Researcher: The target is dihydroxy-acid dehydratase from Eubacteriales, possibly one domain of it.

Target sequence: MLKSQKARKENPEFDPMRLGTGWIPEELSQPQILLESTFGDSHPGSTHLNTLVDSAGLGVYKKNAKPAVHTATDICDGVACGHEGIRYSLASRDIISSLVEIHARSAPYDGMVLFSSCDKAVPAHLMTIARLGCP

Starting binder: GNEILEILIEVLEELIDETEDEENREKLEKMKRRFEEVAESDDDDDEALYQASVDASKQKIKNGSDSDVTIMAKPLN

Predicted complex (target, then binder):
């Protein structure tokens, strides 16, 4: 039994909350795939991630599964360089890693796809993959 | 077990179709083949699924001009 479907049987709040986010009843019984990116206006690599996320979502739908989209976006070292904001660069890695892990663990997703485009987000996503570990 | 992996394989197919750059397409194809190899295995070892996710996570692709994108995919339990 999929992790998502076990959770639905055990939690009467699941279905109302997902319907409230715009899911339709048929989608509640489908595998649930987290799609998470660093999409945002922080730098050129991040501003275009939504196109890849949309294409990934199409693949999820084609397999009769439901994508759930989250964003834990990044900062641009290039924009921050020479400004006191650069001190947040390494902290952003730790925060992205933690937030992605929170998203992946706080809802019963059956799989995930992560999209990143900068020196800090890539290691952050690798840290998340490692923390989620082998099953 | 293989249901989630088949979904991730289809995701990679859609990303390949979106990608025009030949080098990036080859990287995505390599990731897809790794997941396909695991899906075809009679071994339902969760360690093999974890290793495929780690191997896929090591591939970098580019999206748009000059910006690198890294895509990682993993089944969750």
């Amino acid at each position: 039994m999929l992790k998502s479907q076990k959770a639905r049987k055990e939690n009467p709040e699941f279905d109302p909350m997902r319907l409230g986010t715009g899911w339709i009843p048929e989608e509640l019984s489908q595998p649930q795939i987290l799609l998470e990116s660093t999409f945002g206006d922080s730098h050129p690599g991040s501003t275009h991630l939504n196109t890849l996320v949309d294409s990934a979502g199409l693949g999820v739908y084609k397999k009769n599964a439901k994508p759930a989209v989250h964003t834990a976006t990044d900062i641009c070292d290039g924009v921050a360089c020479g400004h006191e904001g650069i001190r947040y660069s390494l902290a952003s890695r730790d925060i992205i890693s933690s937030l992605v892990e929170i998203h992946a663990r706080s809802a019963p997703y059956d799989g995930m796809v992560l999209f990143s485009s900068c020196d800090k987000a890539v290691p952050a996503h690798l840290m998340t993959i490692a923390r989620l570990g082998c099953p | 077990g293989n249901e989630i992996l088949e979904i991730l394989i289809e995701v990679l197919e859609e990303l390949i179709d979106e990608t025009e750059d030949e080098e990036n397409r080859e990287k995505l194809e390599k990731m897809k083949r790794r997941f396909e190899e695991v899906a075809e295995s009679d071994d339902d070892d969760d360690e093999a699924l974890y290793q495929a996710s780690v191997d896929a996570s090591k591939q970098k692709i580019k999206n748009g001009s000059d910006s690198d994108v890294t895509i990682m995919a993993k089944p969750l339990n």

All structures and effects of sequence changes discussed here are inferred by computation rather than measured.

Are the binder replacements p.Leu15Gly, p.Ser57Glu and p.Leu76Lys predicted to improve affinity?

Modeller: No, predicted affinity drops sharply. Leu15 in the binder's first helix touches the target's Leu52, Ala56 and Phe115, and glycine loses all three. In the tail, Lys76 abandons the target's Tyr109 to Met112 stretch for Pro135. Glu57 reaches the target's Val122 and Leu126, but the pose shifts and a backbone hydrogen bond to its Ser116 disappears. Losing two hydrophobic anchors is a plausible cause.

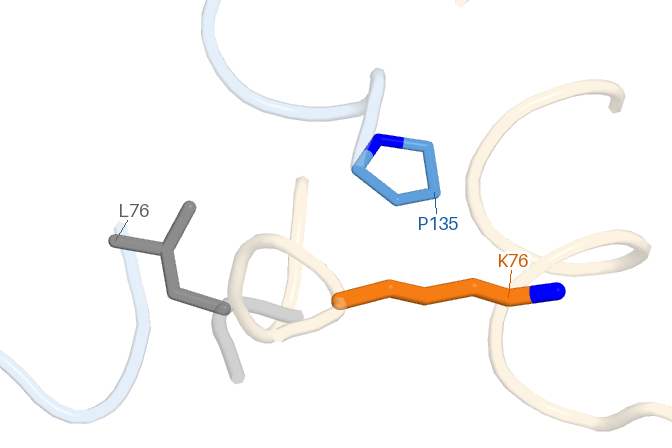
Replacement p.Leu76Lys beside the target's Pro135, with the old binder overlaid on the new pose (old side chain gray, new orange, target blue). Throughout, dashed lines are the polar contacts of just the one model drawn; the text follows the consensus of the predictions, so the two can differ.

Researcher: True or false: p.Ile4Tyr, p.Ile7Pro and p.Leu76Met strengthen predicted binding.

Modeller: False; it gets far weaker. No reliable pose emerges, so new contacts cannot be read. Ile4 originally meets the target's Leu2 and Asp110, and Ile7 its Pro31, Ile33 and Val60. Proline may disrupt the first helix, though the changes at 4 and 76 could contribute.

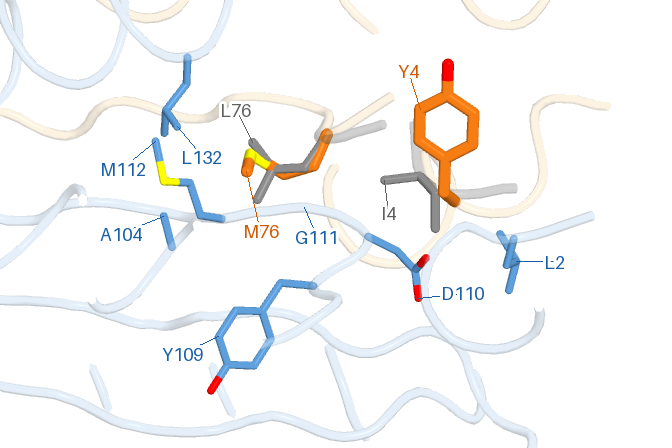
Replacements p.Leu76Met and p.Ile4Tyr with the target's Leu2 and Tyr109 to Met112.

Researcher: Does the p.Glu18Ser, p.Lys74Met variant show enhanced predicted affinity over the running best?

Modeller: Yes, enhanced, and both carry forward. Ser18 keeps the hydrogen bond to the target's Ser55 with a shorter side chain. On the binder's strand, Met74 gives up lysine's hydrogen bond to the target's Gly133 but still lies against its Met112, Ile129 and Leu132. An uncharged chain may suit that greasy patch, although neither replacement is tested alone.

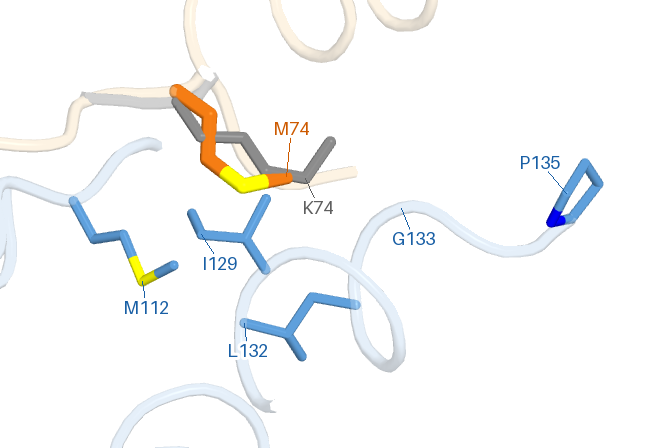
Replacement p.Lys74Met among the target's Met112, Ile129, Leu132 and Gly133.

Researcher: Comment on whether p.Thr19Ser, p.Tyr50Arg and p.Met74Gln favour or disfavour modelled binding.

Modeller: They do neither, so the running best stays. Loop position 19 has no lasting target contact either way, and Arg50 in the third helix only grazes the target's Gly133, where tyrosine rested. Gln74 loses the target's Leu132 but retains Met112 and Ile129, suggesting that a long, neutral substitute is tolerable.

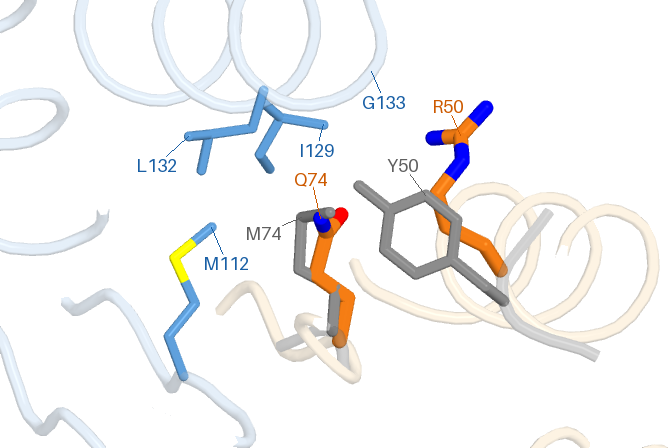
Replacements p.Met74Gln and p.Tyr50Arg near the target's Met112, Ile129, Leu132 and Gly133.

Researcher: Is the p.Met72Lys, p.Met74Asp variant expected to keep, gain or lose binding?

Modeller: It is likely to lose binding. Both strand positions retain their backbone hydrogen bonds but shed their side-chain packing, including Met72's against the target's Val122, His125, Leu126 and Ile129. Charged groups probably fit this largely nonpolar surface poorly, and strand pairing does not seem to compensate.

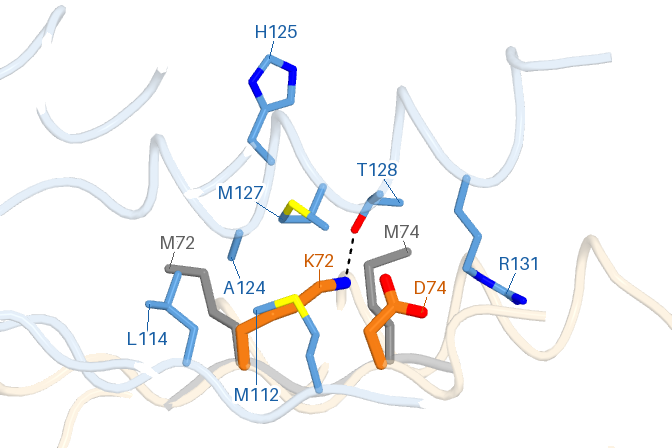
Replacements p.Met72Lys and p.Met74Asp near the target's Met112, Leu114 and His125.

Researcher: Do p.Ile4Arg, p.Val69Asn and p.Met72Ile improve predicted affinity?

Modeller: No, it drops. Arg4 keeps isoleucine's partners. Asn69, just before the strand, trades packing on the target's Leu49 and Leu52 for hydrogen bonds to its Gly45, His48 and Ser116. The shorter, branched Ile72 misses the target's Val122 and Leu126. The new polar bonds apparently cannot repay the lost hydrophobic contact.

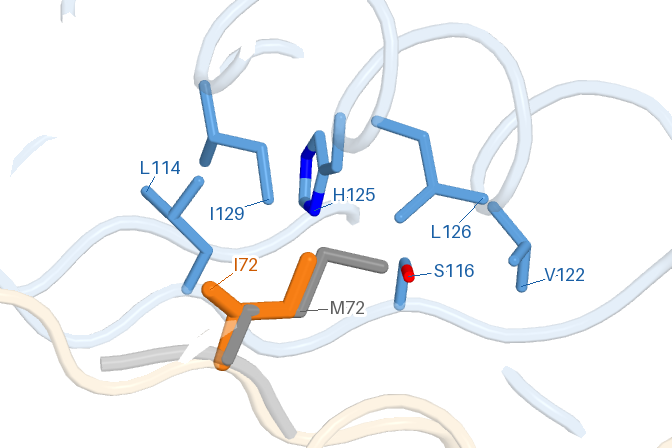
Replacement p.Met72Ile with the target's Val122, His125, Leu126 and Ile129.

Researcher: True or false: p.Glu3Arg, p.Tyr50Arg and p.Ala73Phe strengthen modelled binding.

Modeller: False; it is essentially unchanged, and none is kept. Arg3 settles against the target's Pro31 and hydrogen-bonds to its Asn64 backbone, while Phe73 meets its Val113 as alanine did. Arg50 loosens from the target's Gly133, and the first helix loses contacts with its Ala56 and Val60. Gains and losses may cancel.

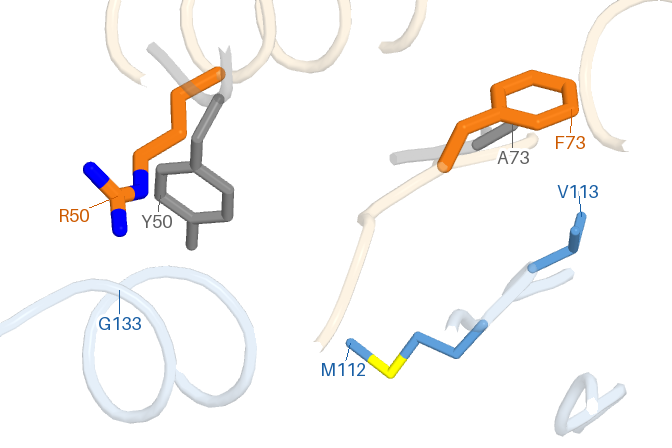
Replacements p.Tyr50Arg and p.Ala73Phe near the target's Met112, Val113 and Gly133, with the old binder overlaid on the new pose.

Researcher: Does the p.Ile7Thr, p.Met74Gln variant show enhanced predicted affinity?

Modeller: No, diminished. The smaller, more polar Thr7 keeps the target's Ile33 and Lys63 but loses Pro31, Val60 and Ala65. Gln74 again lets go of the target's Leu132. Since that glutamine appeared in a neutral trial, the poorly filled pocket at binder position 7 is the likelier cause.

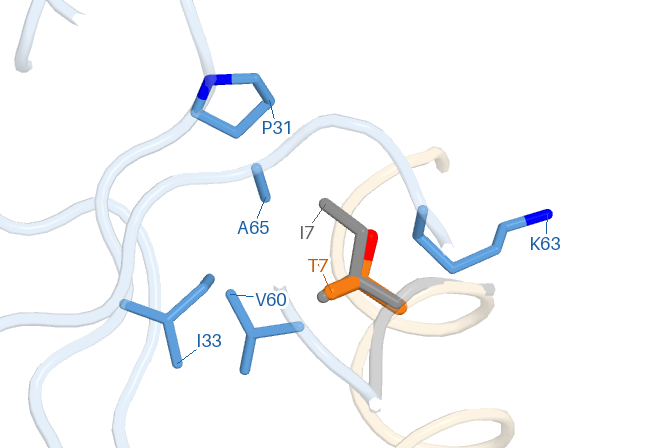
Replacement p.Ile7Thr among the target's Pro31, Ile33, Val60, Lys63 and Ala65.

Researcher: Do p.Leu15Trp and p.Tyr50Thr favour or disfavour modelled binding?

Modeller: They strongly disfavour it. Trp15 keeps the target's Leu52 and reaches Phe115, but loses Ser55 and Ala56. The binder's Ser18 also loses its hydrogen bond, so the bulky ring may be displacing the helix. Thr50 hardly reaches the target's Gly133, and its share of the loss is unresolved.

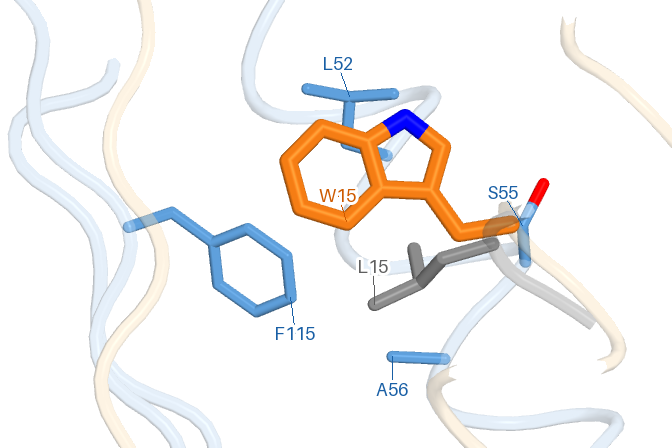
Replacement p.Leu15Trp with the target's Leu52, Ser55, Ala56 and Phe115.

Researcher: Is the p.Glu6Asp, p.Leu8Phe, p.Asp17Asn variant expected to keep, gain or lose binding?

Modeller: It is likely to gain, and becomes the running best. All three sit in the first helix. Phe8 lies against the target's Met112 and Val113, which leucine only brushed. Position 6 remains marginal at the target's Lys63, and 17 has no stable partner. The ring's longer reach is the most plausible explanation, though it is not isolated.

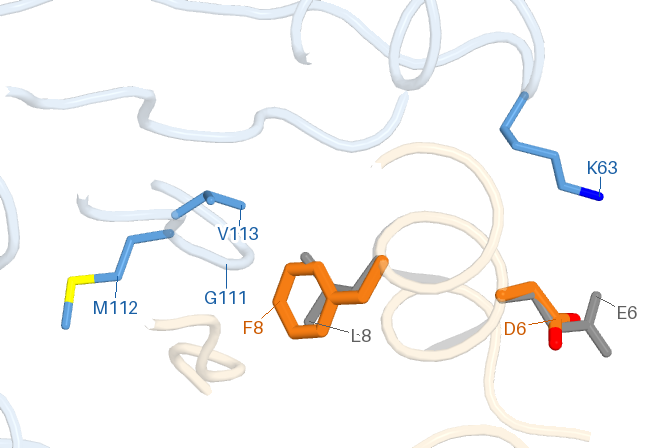
Replacements p.Leu8Phe and p.Glu6Asp near the target's Met112, Val113 and Lys63.

Researcher: Do p.Val11Ile, p.Asn63Asp and p.Met74Arg improve predicted affinity?

Modeller: No, it drops. Ile11 keeps the target's Ala56 and exchanges Gly59 for Val60. In the loop, Asp63 loses asparagine's hydrogen bond to the target's Gly45 backbone. Arg74 hydrogen-bonds to the target's Leu132 backbone instead of packing against that residue. Charge at 74 may again be unwelcome, but the other replacements could matter too.

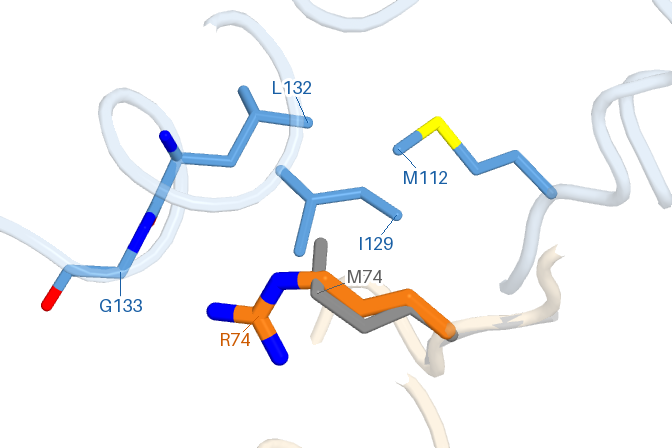
Replacement p.Met74Arg beside the target's Met112, Ile129, Leu132 and Gly133.

Researcher: True or false: p.Glu3Arg, p.Ser67His and p.Ala73Phe strengthen predicted binding.

Modeller: True, it improves, and all three carry forward. In the loop, His67 rests against the target's His43, Gly45 and Cys118, where serine made only glancing contact. Phe73 firms up contact with the target's Val113, Arg3 stays on its Pro31, and the binder's Asn77 gains its Leu2 and Lys3. Arg3 and Phe73 appeared earlier without a net gain, but on a different background, so histidine cannot take sole credit.

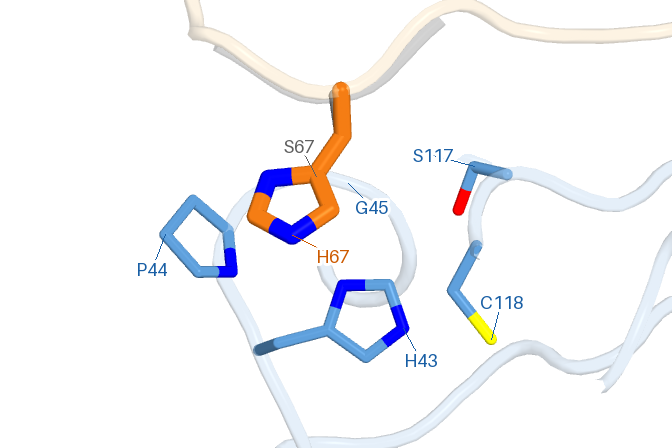
Replacement p.Ser67His with the target's His43, Gly45 and Cys118.

Researcher: Does the p.Glu14Leu, p.Asn63His variant show enhanced predicted affinity over the running best?

Modeller: No, comparable, so neither is kept. Leu14 retains the target's Leu58 and Gly59 but loses the salt bridge to its Lys62, which the binder's Glu10 takes over. His63 adds hydrogen bonds to the target's His48 and Thr51, while the binder's tail loses its Leu2 and Lys3 contacts. These changes may offset each other.

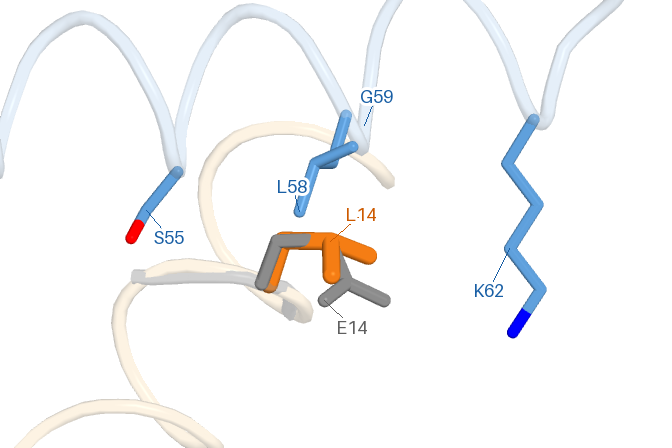
Replacement p.Glu14Leu with the target's Ser55, Leu58, Gly59 and Lys62.

Researcher: Comment on whether p.Phe8Leu and p.Tyr50Arg favour or disfavour modelled binding.

Modeller: They disfavour it. Leu8 only skims the target's Val113, where the ring sat firmly, and position 50 is peripheral with either side chain. Arg50 has appeared in two neutral trials, which strengthens the inference that Phe8 matters.

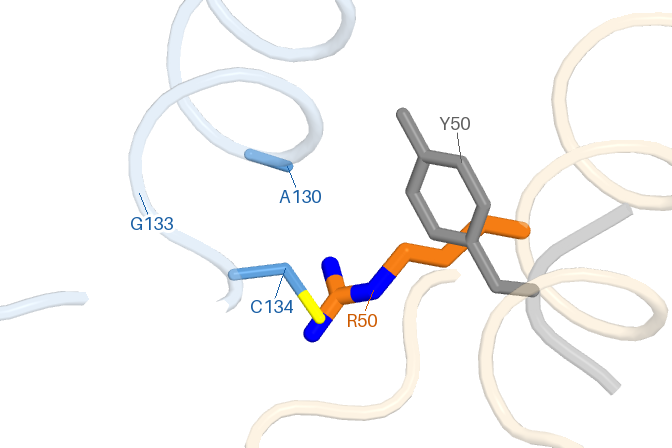
Replacement p.Tyr50Arg near the target's Ala130, Gly133 and Cys134.

Researcher: Is the p.Phe8Met, p.Val69Ser, p.Thr70Glu variant expected to keep, gain or lose binding?

Modeller: It is likely to lose binding. Met8 still reaches the target's Val113, and Glu70 keeps the strand's hydrogen bond to its Ser116 while adding Val122. Ser69, however, gives up valine's packing on the target's Leu49 and Leu52. As with asparagine, a polar residue at 69 accompanies a decline, although losing the ring at 8 may contribute.

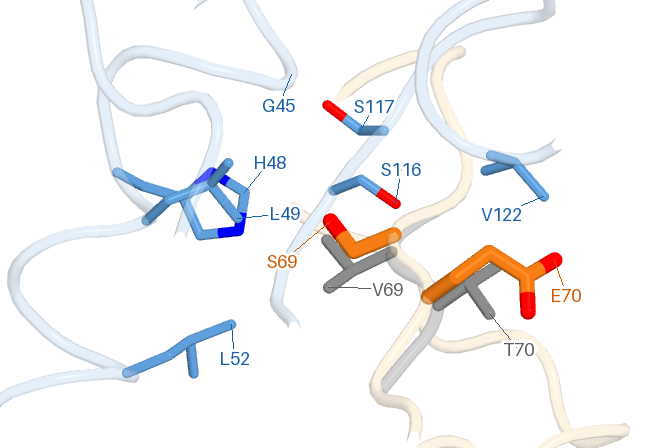
Replacements p.Thr70Glu and p.Val69Ser near the target's Leu49, Leu52, Ser116 and Val122.

Researcher: Do p.Arg3Thr, p.Glu14Leu and p.His67Glu improve predicted affinity?

Modeller: No, it is steady, and the running best stands. Thr3 still meets the target's Pro31, and the binder's Glu10 again inherits the salt bridge to Lys62. Glu67 keeps the target's Gly45 and trades His43 and Cys118 for Pro44. Neither Arg3 nor His67 therefore looks indispensable.

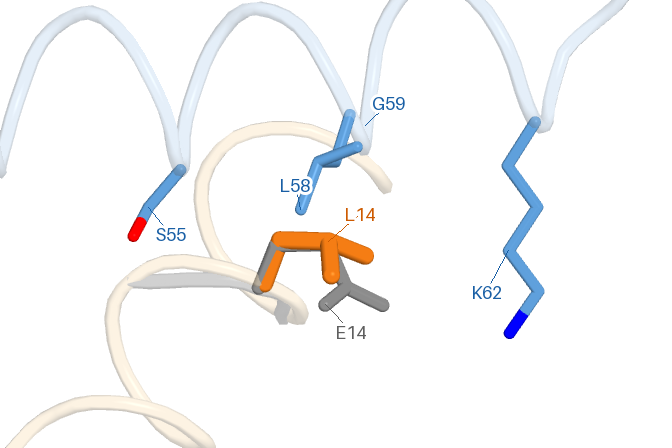
Replacement p.Glu14Leu beside the target's Leu58, Gly59 and Lys62.

Researcher: True or false: p.Glu29Arg, p.Val54Ala and p.Ser65Gly strengthen modelled binding.

Modeller: False; it is essentially unchanged, and none is adopted. Positions 29 and 54, in the second and third helices, have no persistent target contact before or after. Gly65 removes only a faint loop contact with the target's Pro44 and Gly45.

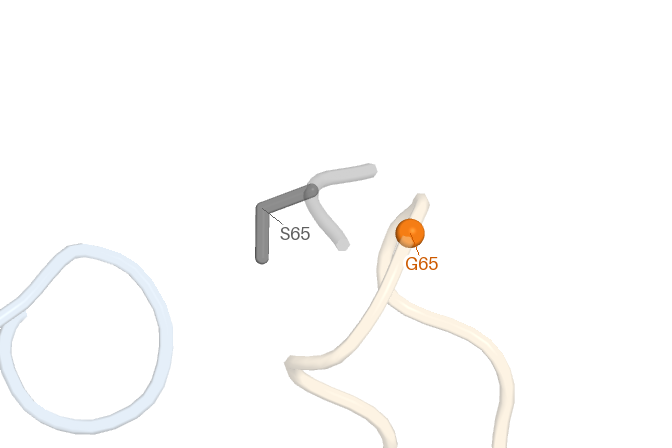
Replacement p.Ser65Gly with the old binder overlaid on the new pose and no target residue near enough to draw.

Researcher: Does the p.Asp6Glu, p.Glu10Ala, p.Leu15Phe variant show enhanced predicted affinity?

Modeller: No, diminished. Position 6 stays marginal, and Ala10 loses the target's Lys62. Phe15 adds the target's Ser55, Ala56 and Phe115 to Leu52, yet the binder's Ser18 loses its hydrogen bond, just as with tryptophan. An aromatic ring may crowd this site despite touching more, though removing an acid near the target's lysines could also hurt.

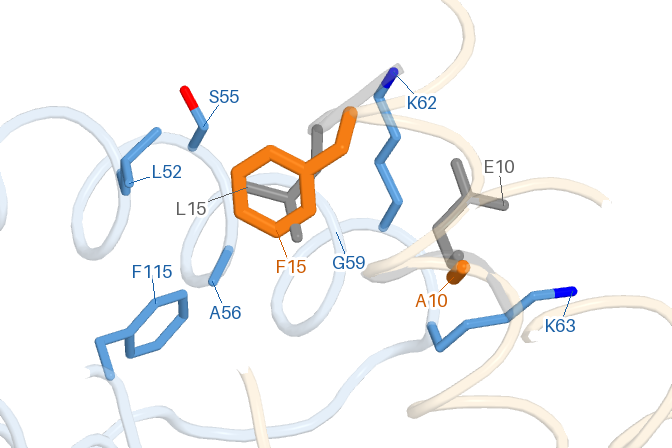
Replacements p.Leu15Phe and p.Glu10Ala with the target's Leu52, Ser55, Ala56, Lys62 and Phe115.

Researcher: Do p.Gln59Ile and p.Ser65Gly favour or disfavour modelled binding?

Modeller: They do neither, and are not kept. Loop position 59 has no regular target partner with either side chain, and Gly65 again sacrifices only a fleeting contact with the target's Pro44 and Gly45.

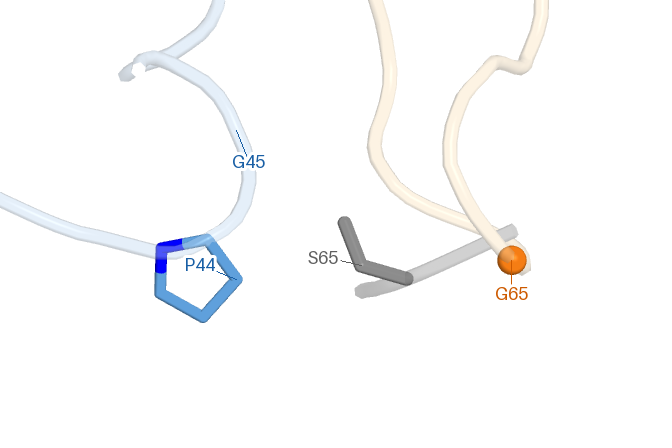
Replacement p.Ser65Gly near the target's Pro44 and Gly45.

Researcher: Which design is best overall?

Modeller: The one combining p.Glu3Arg, p.Glu6Asp, p.Leu8Phe, p.Asp17Asn, p.Glu18Ser, p.Ser67His, p.Ala73Phe and p.Lys74Met. It is predicted to bind far better than the start, with a confidently modelled interface.

Final binder: GNRILDIFIEVLEELINSTEDEENREKLEKMKRRFEEVAESDDDDDEALYQASVDASKQKIKNGSDHDVTIMFMPLN

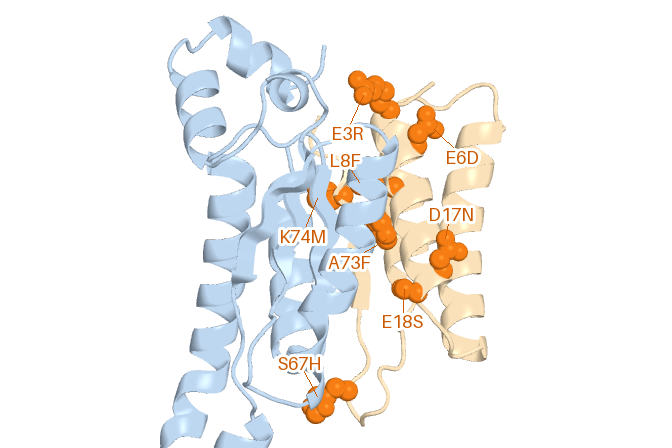
The whole final complex, with the target pale blue, the binder pale orange and side chains that differ from the start as orange spheres.

Researcher: What does this target want from a binder?

Modeller: The predictions favour a helix and a strand presenting well-fitted hydrophobic side chains. On the helix, they favour Ile7 against the target's Pro31, Ile33 and Val60, Phe8 against its Val113, and a medium-sized Leu15 against its Leu52. Polar support comes from an acid at binder position 10 or 14 near the target's Lys62, and from Ser18 bonding to its Ser55.

The strand should pair with the target's Met112, Leu114 and Ser116, with long, uncharged side chains at binder positions 72 and 74 covering the patch around the target's Ile129. On either side, Val69 covers the target's Leu49 and Leu52, and Leu76 its Tyr109 to Met112 stretch.

Although the replacements come in groups, the predictions argue against proline or threonine at binder position 7, glycine or aromatics at 15, polar residues at 69, and charges at 72 or 74.